An isoleucine lies at the centre of the binding site on this response regulator from Pedobacter, with aspartates to one side of it and a hydrophobic patch to the other. All the structures and binding outcomes described here are computed predictions, and none has been measured in an experiment.

The target sequence, which may be one domain of the protein: MDLHLENMHQVILIDDDPTHHYLAEALIKHHKVLEDYRSYIDPKAALIDLVDAYYTTGQLPDIILLDLNMPGVSGWEFLEMFENLRALINKDIKVFIVTSSIDPNDKAKSQFYSAVKGFYSKPLSSEILKAVASSSSEK

The starting design, a 65-residue minibinder: MTEAERTRIRLMRSIRRRYRAARIKARSGGGVAEAAQAEMDELWEEIKPYLILAAVLQIAAEAAQ

Backbone model:
């Protein structure tokens, strides 16, 4: 068995804040339940790469950690496009919102997106990562 | 994979390559960053139909089975 190729969870983070990427990388590396970490400051690049990977390598993430408040292209625009892509991708990719937003309407709105499985406040923490890993293992 | 599918993928990957190149320029800062961002926005509009079309064609193919 090649544990390297059969990682428990492949994760991408979409967040325009480079400091959050450094924090997330440190936490994910420390917790072995979330392996193969990739980060994007630009959500459009993430969408393009998802479709490219589908057609080329088939290497798609299990988990997307998504910030809502990004300049230019919001996490909401990402979710709208991602919902369209789910019909193509045919893999259960789970989205967990991790954001500094304190607007209760954001949590309520997120619940209308079927791919969204959790809503958490920044900063990312070991407790959030454990919750994400547990939720991603459920059917 | 059909010839039409292969052609669409090739075109999409060409746009993706240009988008990534523009993104490198945009990250460099300075005077070229604004133009690179505008190019990224334009390339995004070019690639969006390929992302949407791929989903529509997959749904149609599944319905035909």
């Amino acid at each position: 068995m090649d544990l390297h190729l059969e990682n428990m969870h492949q994760v991408i983070l979409i967040d325009d804040d480079p400091t959050h990427h450094y924090l997330a990388e440190a936490l994910i590396k420390h917790h072995k339940v979330l392996e193969d970490y990739r980060s994007y400051i630009d959500p459009k690049a993430a969408l393009i790469d998802l479709v490219d990977a589908y057609y080329t390598t088939g290497q798609l993430p299990d988990i997307i950690l998504l910030d809502l408040n990004m300049p230019g292209v919001s996490g909401w625009e990402f979710l709208e496009m991602f919902e369209n892509l789910r019909a193509l991708i045919n893999k259960d990719i789970k989205v967990f919102i991790v954001t500094s937003s304190i607007d209760p309407n954001d949590k309520a709105k997120s619940q209308f997106y079927s791919a969204v499985k959790g809503f958490y406040s920044k900063p990312l923490s070991s407790e959030i990562l454990k919750a994400v890993a547990s939720s991603s293992s459920e059917k | 994979m059909t010839e039409a599918e292969r052609t669409r993928i090739r075109l999409m990957r060409s746009i993706r390559r240009r988008y990534r190149a523009a993104r490198i320029k945009a990250r460099s800062g300075g005077g070229v960053a604004e133009a690179a961002q505008a190019e990224m926005d334009e390339l995004w509009e070019e690639i969006k139909p390929y992302l949407i079309l791929a989903a529509v064609l997959q749904i149609a193919a599944e319905a035909a089975q």

Two binder helices face the target. On helix 1, Arg13 and Arg16 form salt bridges with target Asp52, and Tyr19 hydrogen-bonds to target Asp42. On helix 2, Trp44, Ile47 and Leu51 cover the target's central Ile48 and its neighbours Leu47, Val51 and Met81. Each mutant is made from the template, meaning the best design so far, and every substitution is in the binder.

With R13Q, A55E and Q58R, predicted affinity is far lower than for the starting design. Binder Arg13 pairs with target Asp52 and rests against Thr56, whereas the other two positions only graze the target. Losing that charge pair may be the main cost, but the mutant has no reliable pose to inspect.

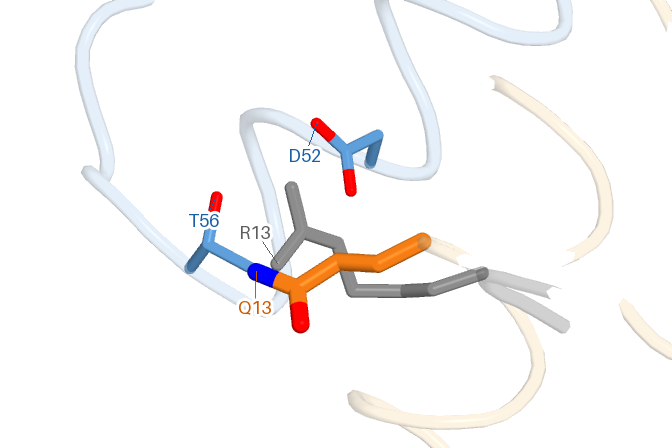
R13Q beside target Asp52 and Thr56, with the old side chain in gray, the new one in orange and target residues in blue. Dashes in these pictures mark polar contacts in a single prediction; the text counts only contacts that most of the models share.

The mutant carrying R13D, Y19V and A54D is predicted to bind much worse. Its placement is uncertain, but in the template's geometry one new aspartate would face target Asp52 and the other the hydrophobic target Leu88. Valine also cannot supply the tyrosine's hydrogen bond to target Asp42.

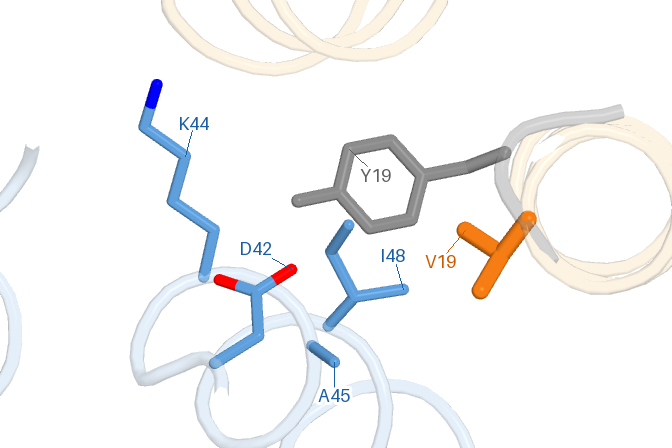
Y19V laid onto the template's pose, near target Asp42, Lys44, Ala45 and Ile48.

Y19Q, P49E and I59K together bring computed binding down. The glutamine hydrogen-bonds to target Asp49, giving up the tyrosine's contacts with Asp42, Ala45 and Ile48. Binder position 59 leaves target Ala87, and position 49 has no stable contact either way. The binder shifts, finding new packing but breaking the salt bridge from its Arg13 to target Asp52.

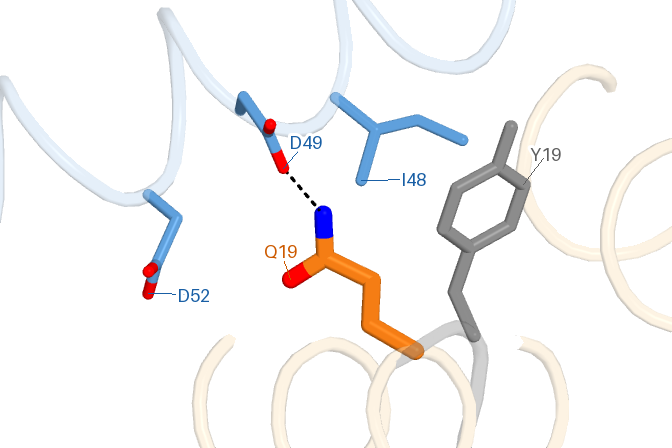
Y19Q with the template laid onto the new pose, beside target Ile48, Asp49 and Asp52.

The pair L51Y and A55Q is predicted to impair binding severely. On helix 2, Leu51 fits against target Val51 and Met81, while Ala55 just brushes target Asn84. Both replacements are larger and more polar and may not fit there, though no dependable pose is available to confirm it.

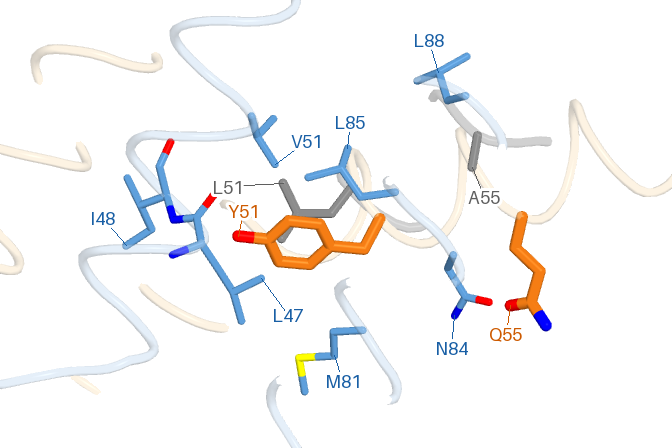
L51Y and A55Q among target residues including Val51, Met81, Asn84 and Leu85.

A mutant with R13E and I52V is far inferior by the score, and its position on the target is unresolved. Binder Ile52 hardly reaches target Met81, so the likelier cause is the charge reversal, which would set a glutamate against target Asp52.

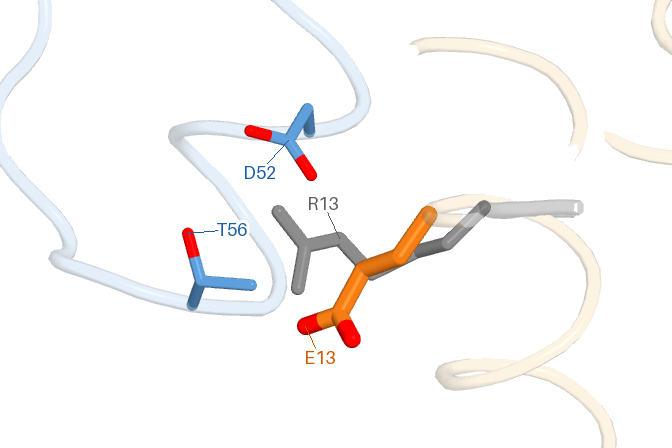
R13E next to target Asp52 and Thr56.

M12K with D41Y gives much lower predicted affinity and no trustworthy pose. In the template, binder Met12 lies against target Val51 and Asp52, and binder Asp41 forms a salt bridge with target Lys44. Either a charge beside the valine or the loss of that bridge could be responsible.

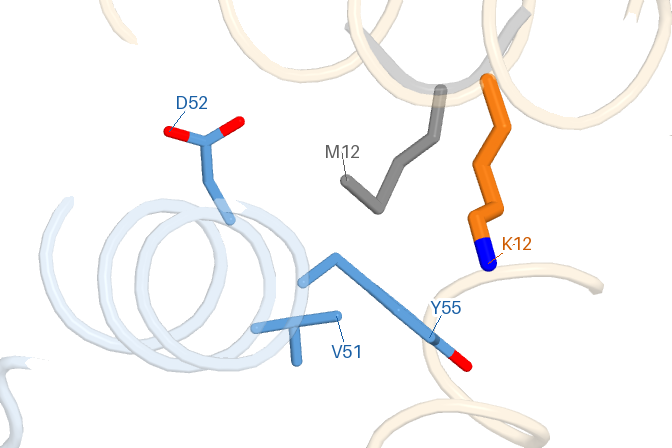
M12K overlaid on the template's pose, with target Val51, Asp52 and Tyr55.

Q37R with I47F gives higher predicted affinity, and this mutant becomes the template. At position 47 of helix 2, isoleucine contacts only target Ile48, whereas phenylalanine reaches Val51 as well. Position 37 has no lasting contact before or after, so broader hydrophobic coverage by the ring is a plausible explanation, although the two substitutions are not tested apart.

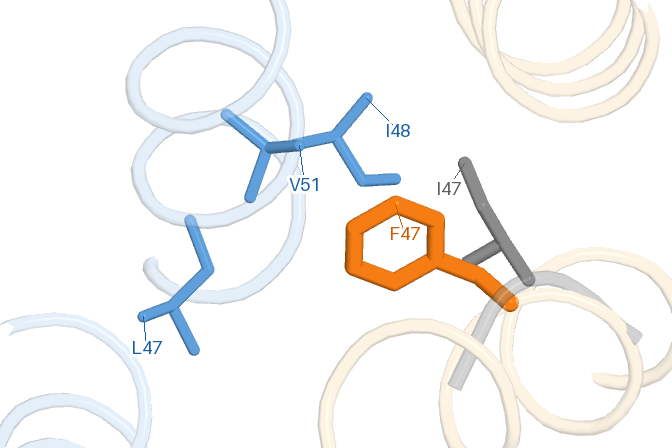
I47F beside target Leu47, Ile48 and Val51.

When F47G, L51M and A54N are combined, computed binding drops steeply. Glycine removes the ring that covers target Ile48 and Val51. The methionine keeps target Met81 and trades Leu85 for Val51, while the asparagine hydrogen-bonds to target Tyr55 and leans on Leu88. These new contacts apparently cannot make up for the missing ring, and glycine may also weaken the helix.

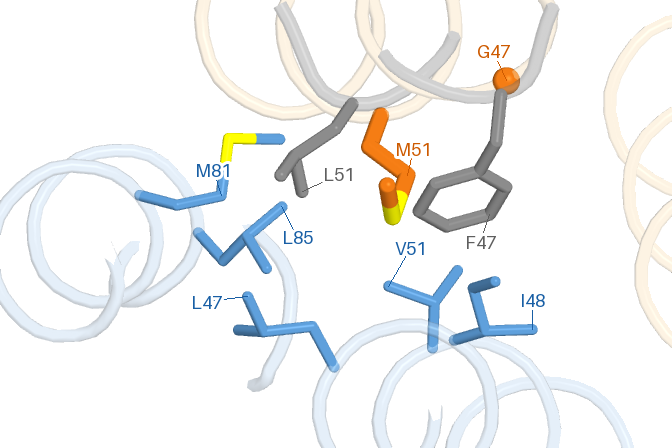
L51M and F47G with target Ile48, Val51, Met81 and Leu85.

The Y19H and K48E mutant is predicted to bind far worse and cannot be placed with confidence. Histidine may be too short and polar to reach target Asp42 while covering Ala45 and Ile48, as the tyrosine does. Binder Lys48 only skims target Met81, but reversing its charge could also matter near an acidic surface.

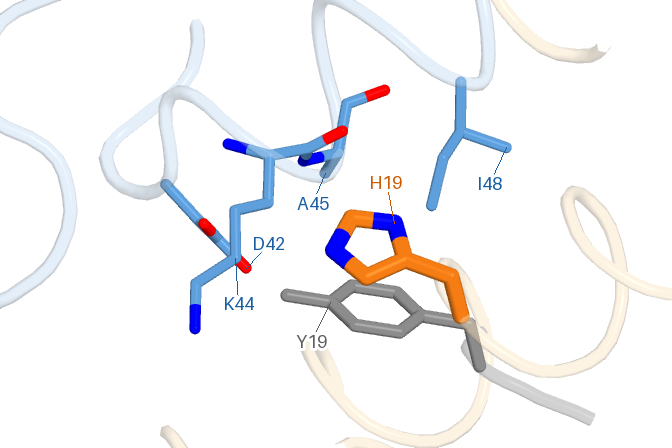
Y19H superimposed on the template's pose, near target Asp42, Lys44, Ala45 and Ile48.

W44L plus A54E is much inferior by the score. Binder Trp44 spans target Lys44, Leu47, Ile48 and Met81, an area leucine is unlikely to cover, and the glutamate would bring a charge close to target Leu88. Both explanations rest on the template, since the mutant's pose is unreliable.

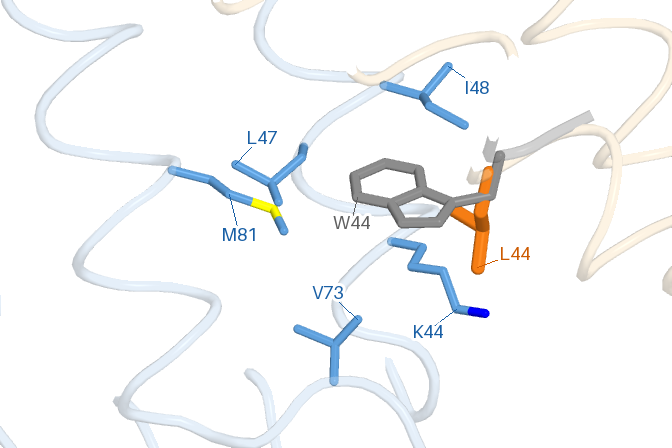
W44L laid onto the template's pose, among target Lys44, Leu47, Ile48, Val73 and Met81.

Introducing Y19R, R27Y and L51Q lowers predicted affinity greatly and leaves no well-defined complex. Binder position 27 has no stable contact in the template. The other substitutions remove the aromatic ring from target Ala45 and Ile48 and put a polar amide where leucine meets target Met81 and Leu85, probably loosening both helices' hold.

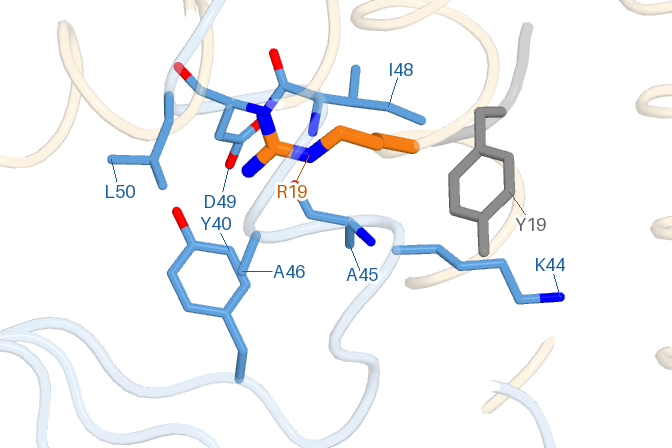
Y19R overlaid on the template's pose, with target Lys44, Ala45, Ile48 and Asp49.

Y19N, W44E and A55T are predicted to impair binding heavily. Both aromatic residues flanking target Ile48 give way to smaller polar ones, and threonine adds bulk near target Asn84. No convincing pose emerges, plausibly because so much hydrophobic surface is gone.

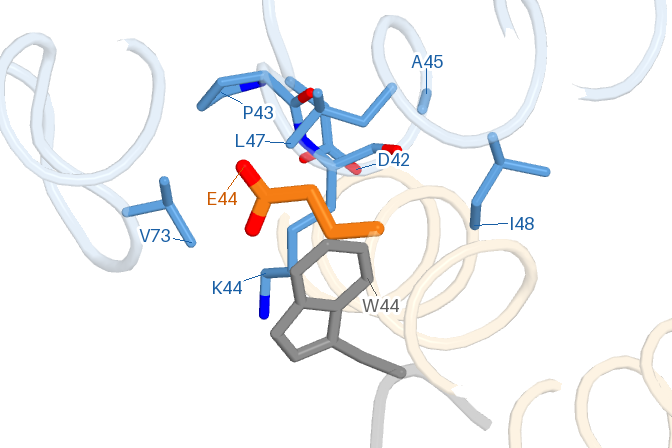
W44E placed on the template's pose, near target Lys44, Leu47, Ile48 and Val73.

For Y19Q, E42R and I52F, computed binding falls a long way, and the binding mode is uncertain. In the template, binder Glu42 has no steady partner and Ile52 lightly touches target Asn84. Loss of the tyrosine is again a suspect, though the earlier Y19Q mutant suffers less, so the accompanying changes may contribute.

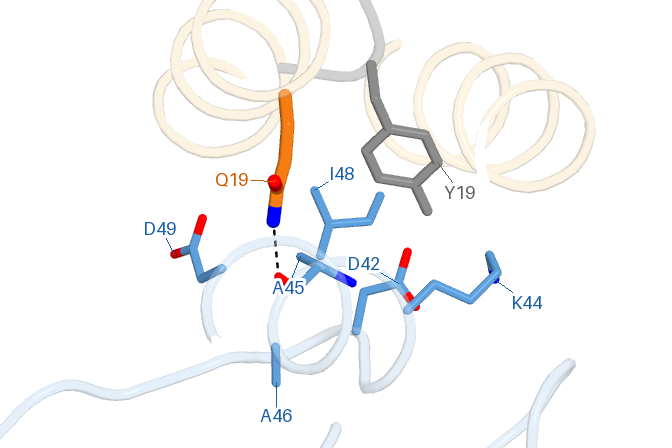
Y19Q with target Asp42, Ala45, Ile48 and Asp49.

The combination of R8K, R23K and F47L is predicted to bind much worse. The two helix 1 arginines make only glancing contacts, and lysine preserves their charge. That points tentatively to the loss of the ring over target Ile48 and Val51, but there is no reliable pose to check.

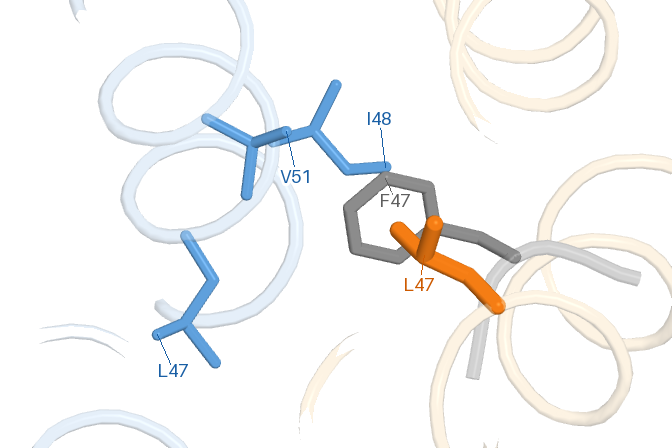
F47L beside target Leu47, Ile48 and Val51.

The combination of I24R, A38R and E62R is predicted to bind much better, and all three pass into the template. Near the end of helix 2, Glu62 has no stable contact, whereas Arg62 hydrogen-bonds to target Asn90 and the backbone of Ala87 and Ile89. Arginine suits such a spot, where a target helix ends and tends to leave carbonyls exposed. Binder Leu51 also gains packing with target Val51 and Asn84, as does binder Ala54 with target Leu88. The other two arginines find no lasting partner, but their charge may help against this acidic target.

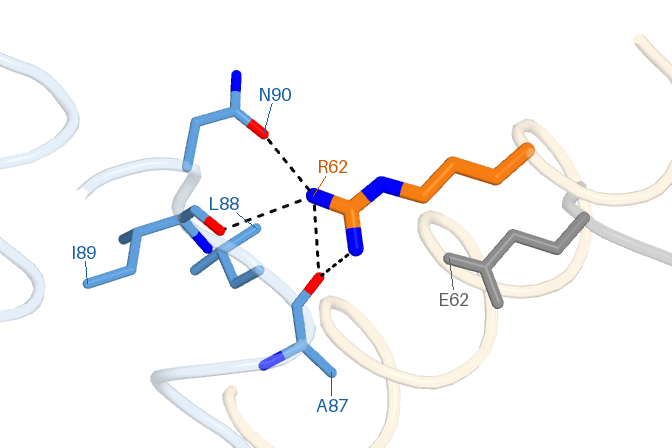
E62R with target Ala87, Leu88, Ile89 and Asn90.

With F47L and I52E, computed binding goes down sharply. The leucine contacts target Met81 instead of Ile48 and Val51, and the glutamate only grazes target Asn84. Binder Trp44 also loses target Ile48, and binder Leu51 loses target Val51. New polar contacts form with target Glu77, but binder Glu45 comes close to that like charge. Uncovering the hydrophobic centre probably accounts for the drop.

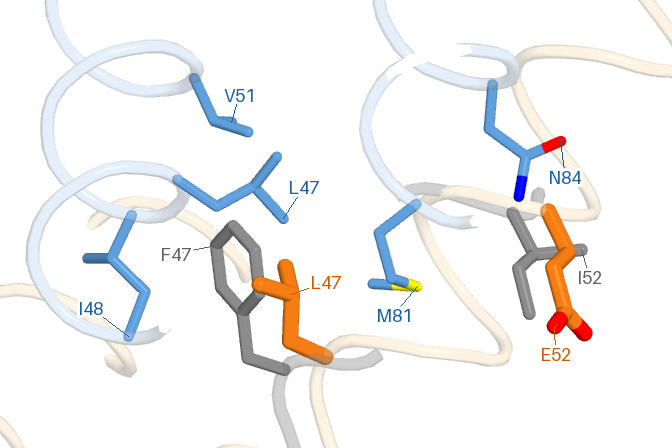
F47L and I52E among target Ile48, Val51, Met81 and Asn84.

The M12S, W44Y and R62Q mutant is inferior by the score. Serine loses the methionine's contact with target Val51, and tyrosine holds target Lys44 and Leu47 but not Ile48 or Met81. Glutamine keeps none of the arginine's hydrogen bonds. The salt bridges of helix 1 also rearrange, so no single substitution can be blamed.

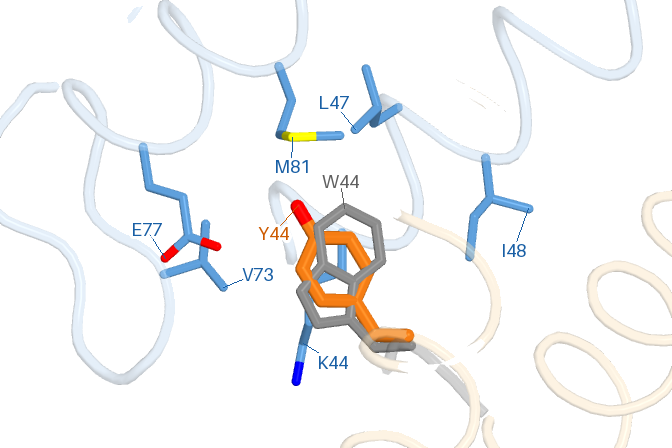
W44Y near target Lys44, Leu47, Ile48 and Met81.

R16H, R23Y and V56R are predicted to improve binding and are carried forward. On helix 1, histidine gives up the arginine's salt bridges to target Asp49 and Asp52, but lies against both and against Ile48, with a hydrogen bond to Asp49. The tyrosine rests on target Asp42, which binder Arg23 only brushes, and position 56 remains without a stable contact. Binder Trp44 gains target Val73, while binder Met12 leaves target Val51. Closer packing may outweigh the lost charge pairs, though no substitution is isolated.

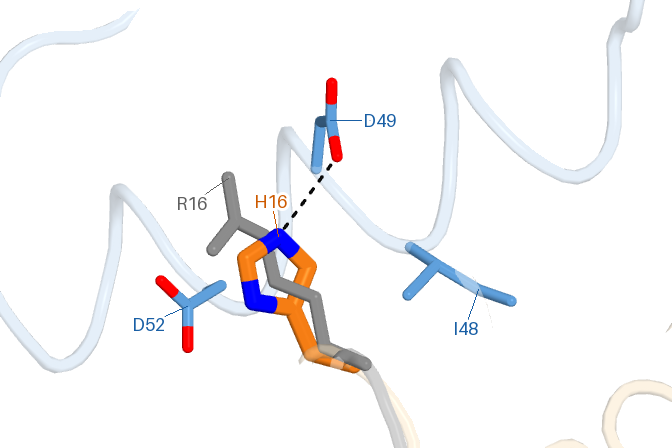
R16H beside target Ile48, Asp49 and Asp52.

This mutant is the best design overall, carrying R16H, R23Y, I24R, Q37R, A38R, I47F, V56R and E62R. Its predicted affinity is far higher than that of the starting design, and its interface is modelled with confidence.

The final sequence: MTEAERTRIRLMRSIHRRYRAAYRKARSGGGVAEAARREMDELWEEFKPYLILAARLQIAARAAQ

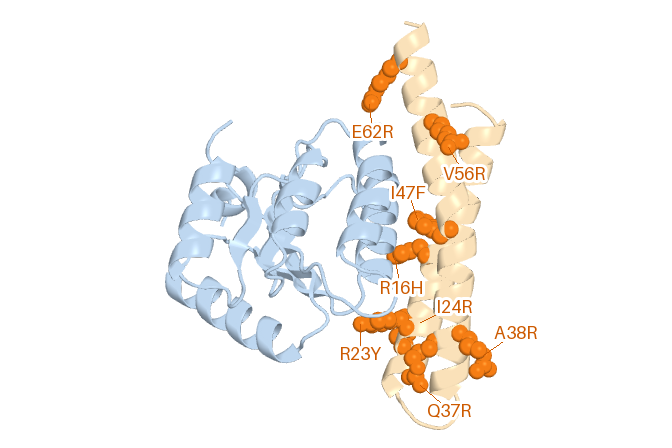
The whole final complex, with the target in pale blue, the binder in pale orange and side chains that differ from the start as orange spheres.

The predictions favor a binder that surrounds target Ile48 with aromatic side chains. Tyrosine at binder position 19 also hydrogen-bonds to target Asp42, tryptophan at 44 stretches from target Lys44 to Met81, and phenylalanine at 47 extends to target Val51. Leucine at binder position 51 completes the hydrophobic centre. Around the rim, the favored design pairs its Arg13 with target Asp52, His16 with target Asp49, Tyr23 with target Asp42, Asp41 with target Lys44, and Arg62 with the backbone of target Ala87.

Because every mutant combines substitutions, the preference at any one position is an inference. The predictions argue against replacing the aromatic residues at binder positions 19, 44 and 47 with smaller or more polar ones, putting a polar or bulky residue at 51, removing the positive charge at 13, or exchanging the alanines at 54 and 55 for larger polar side chains. They favor added positive charge on the binder, provided the aromatic centre stays intact.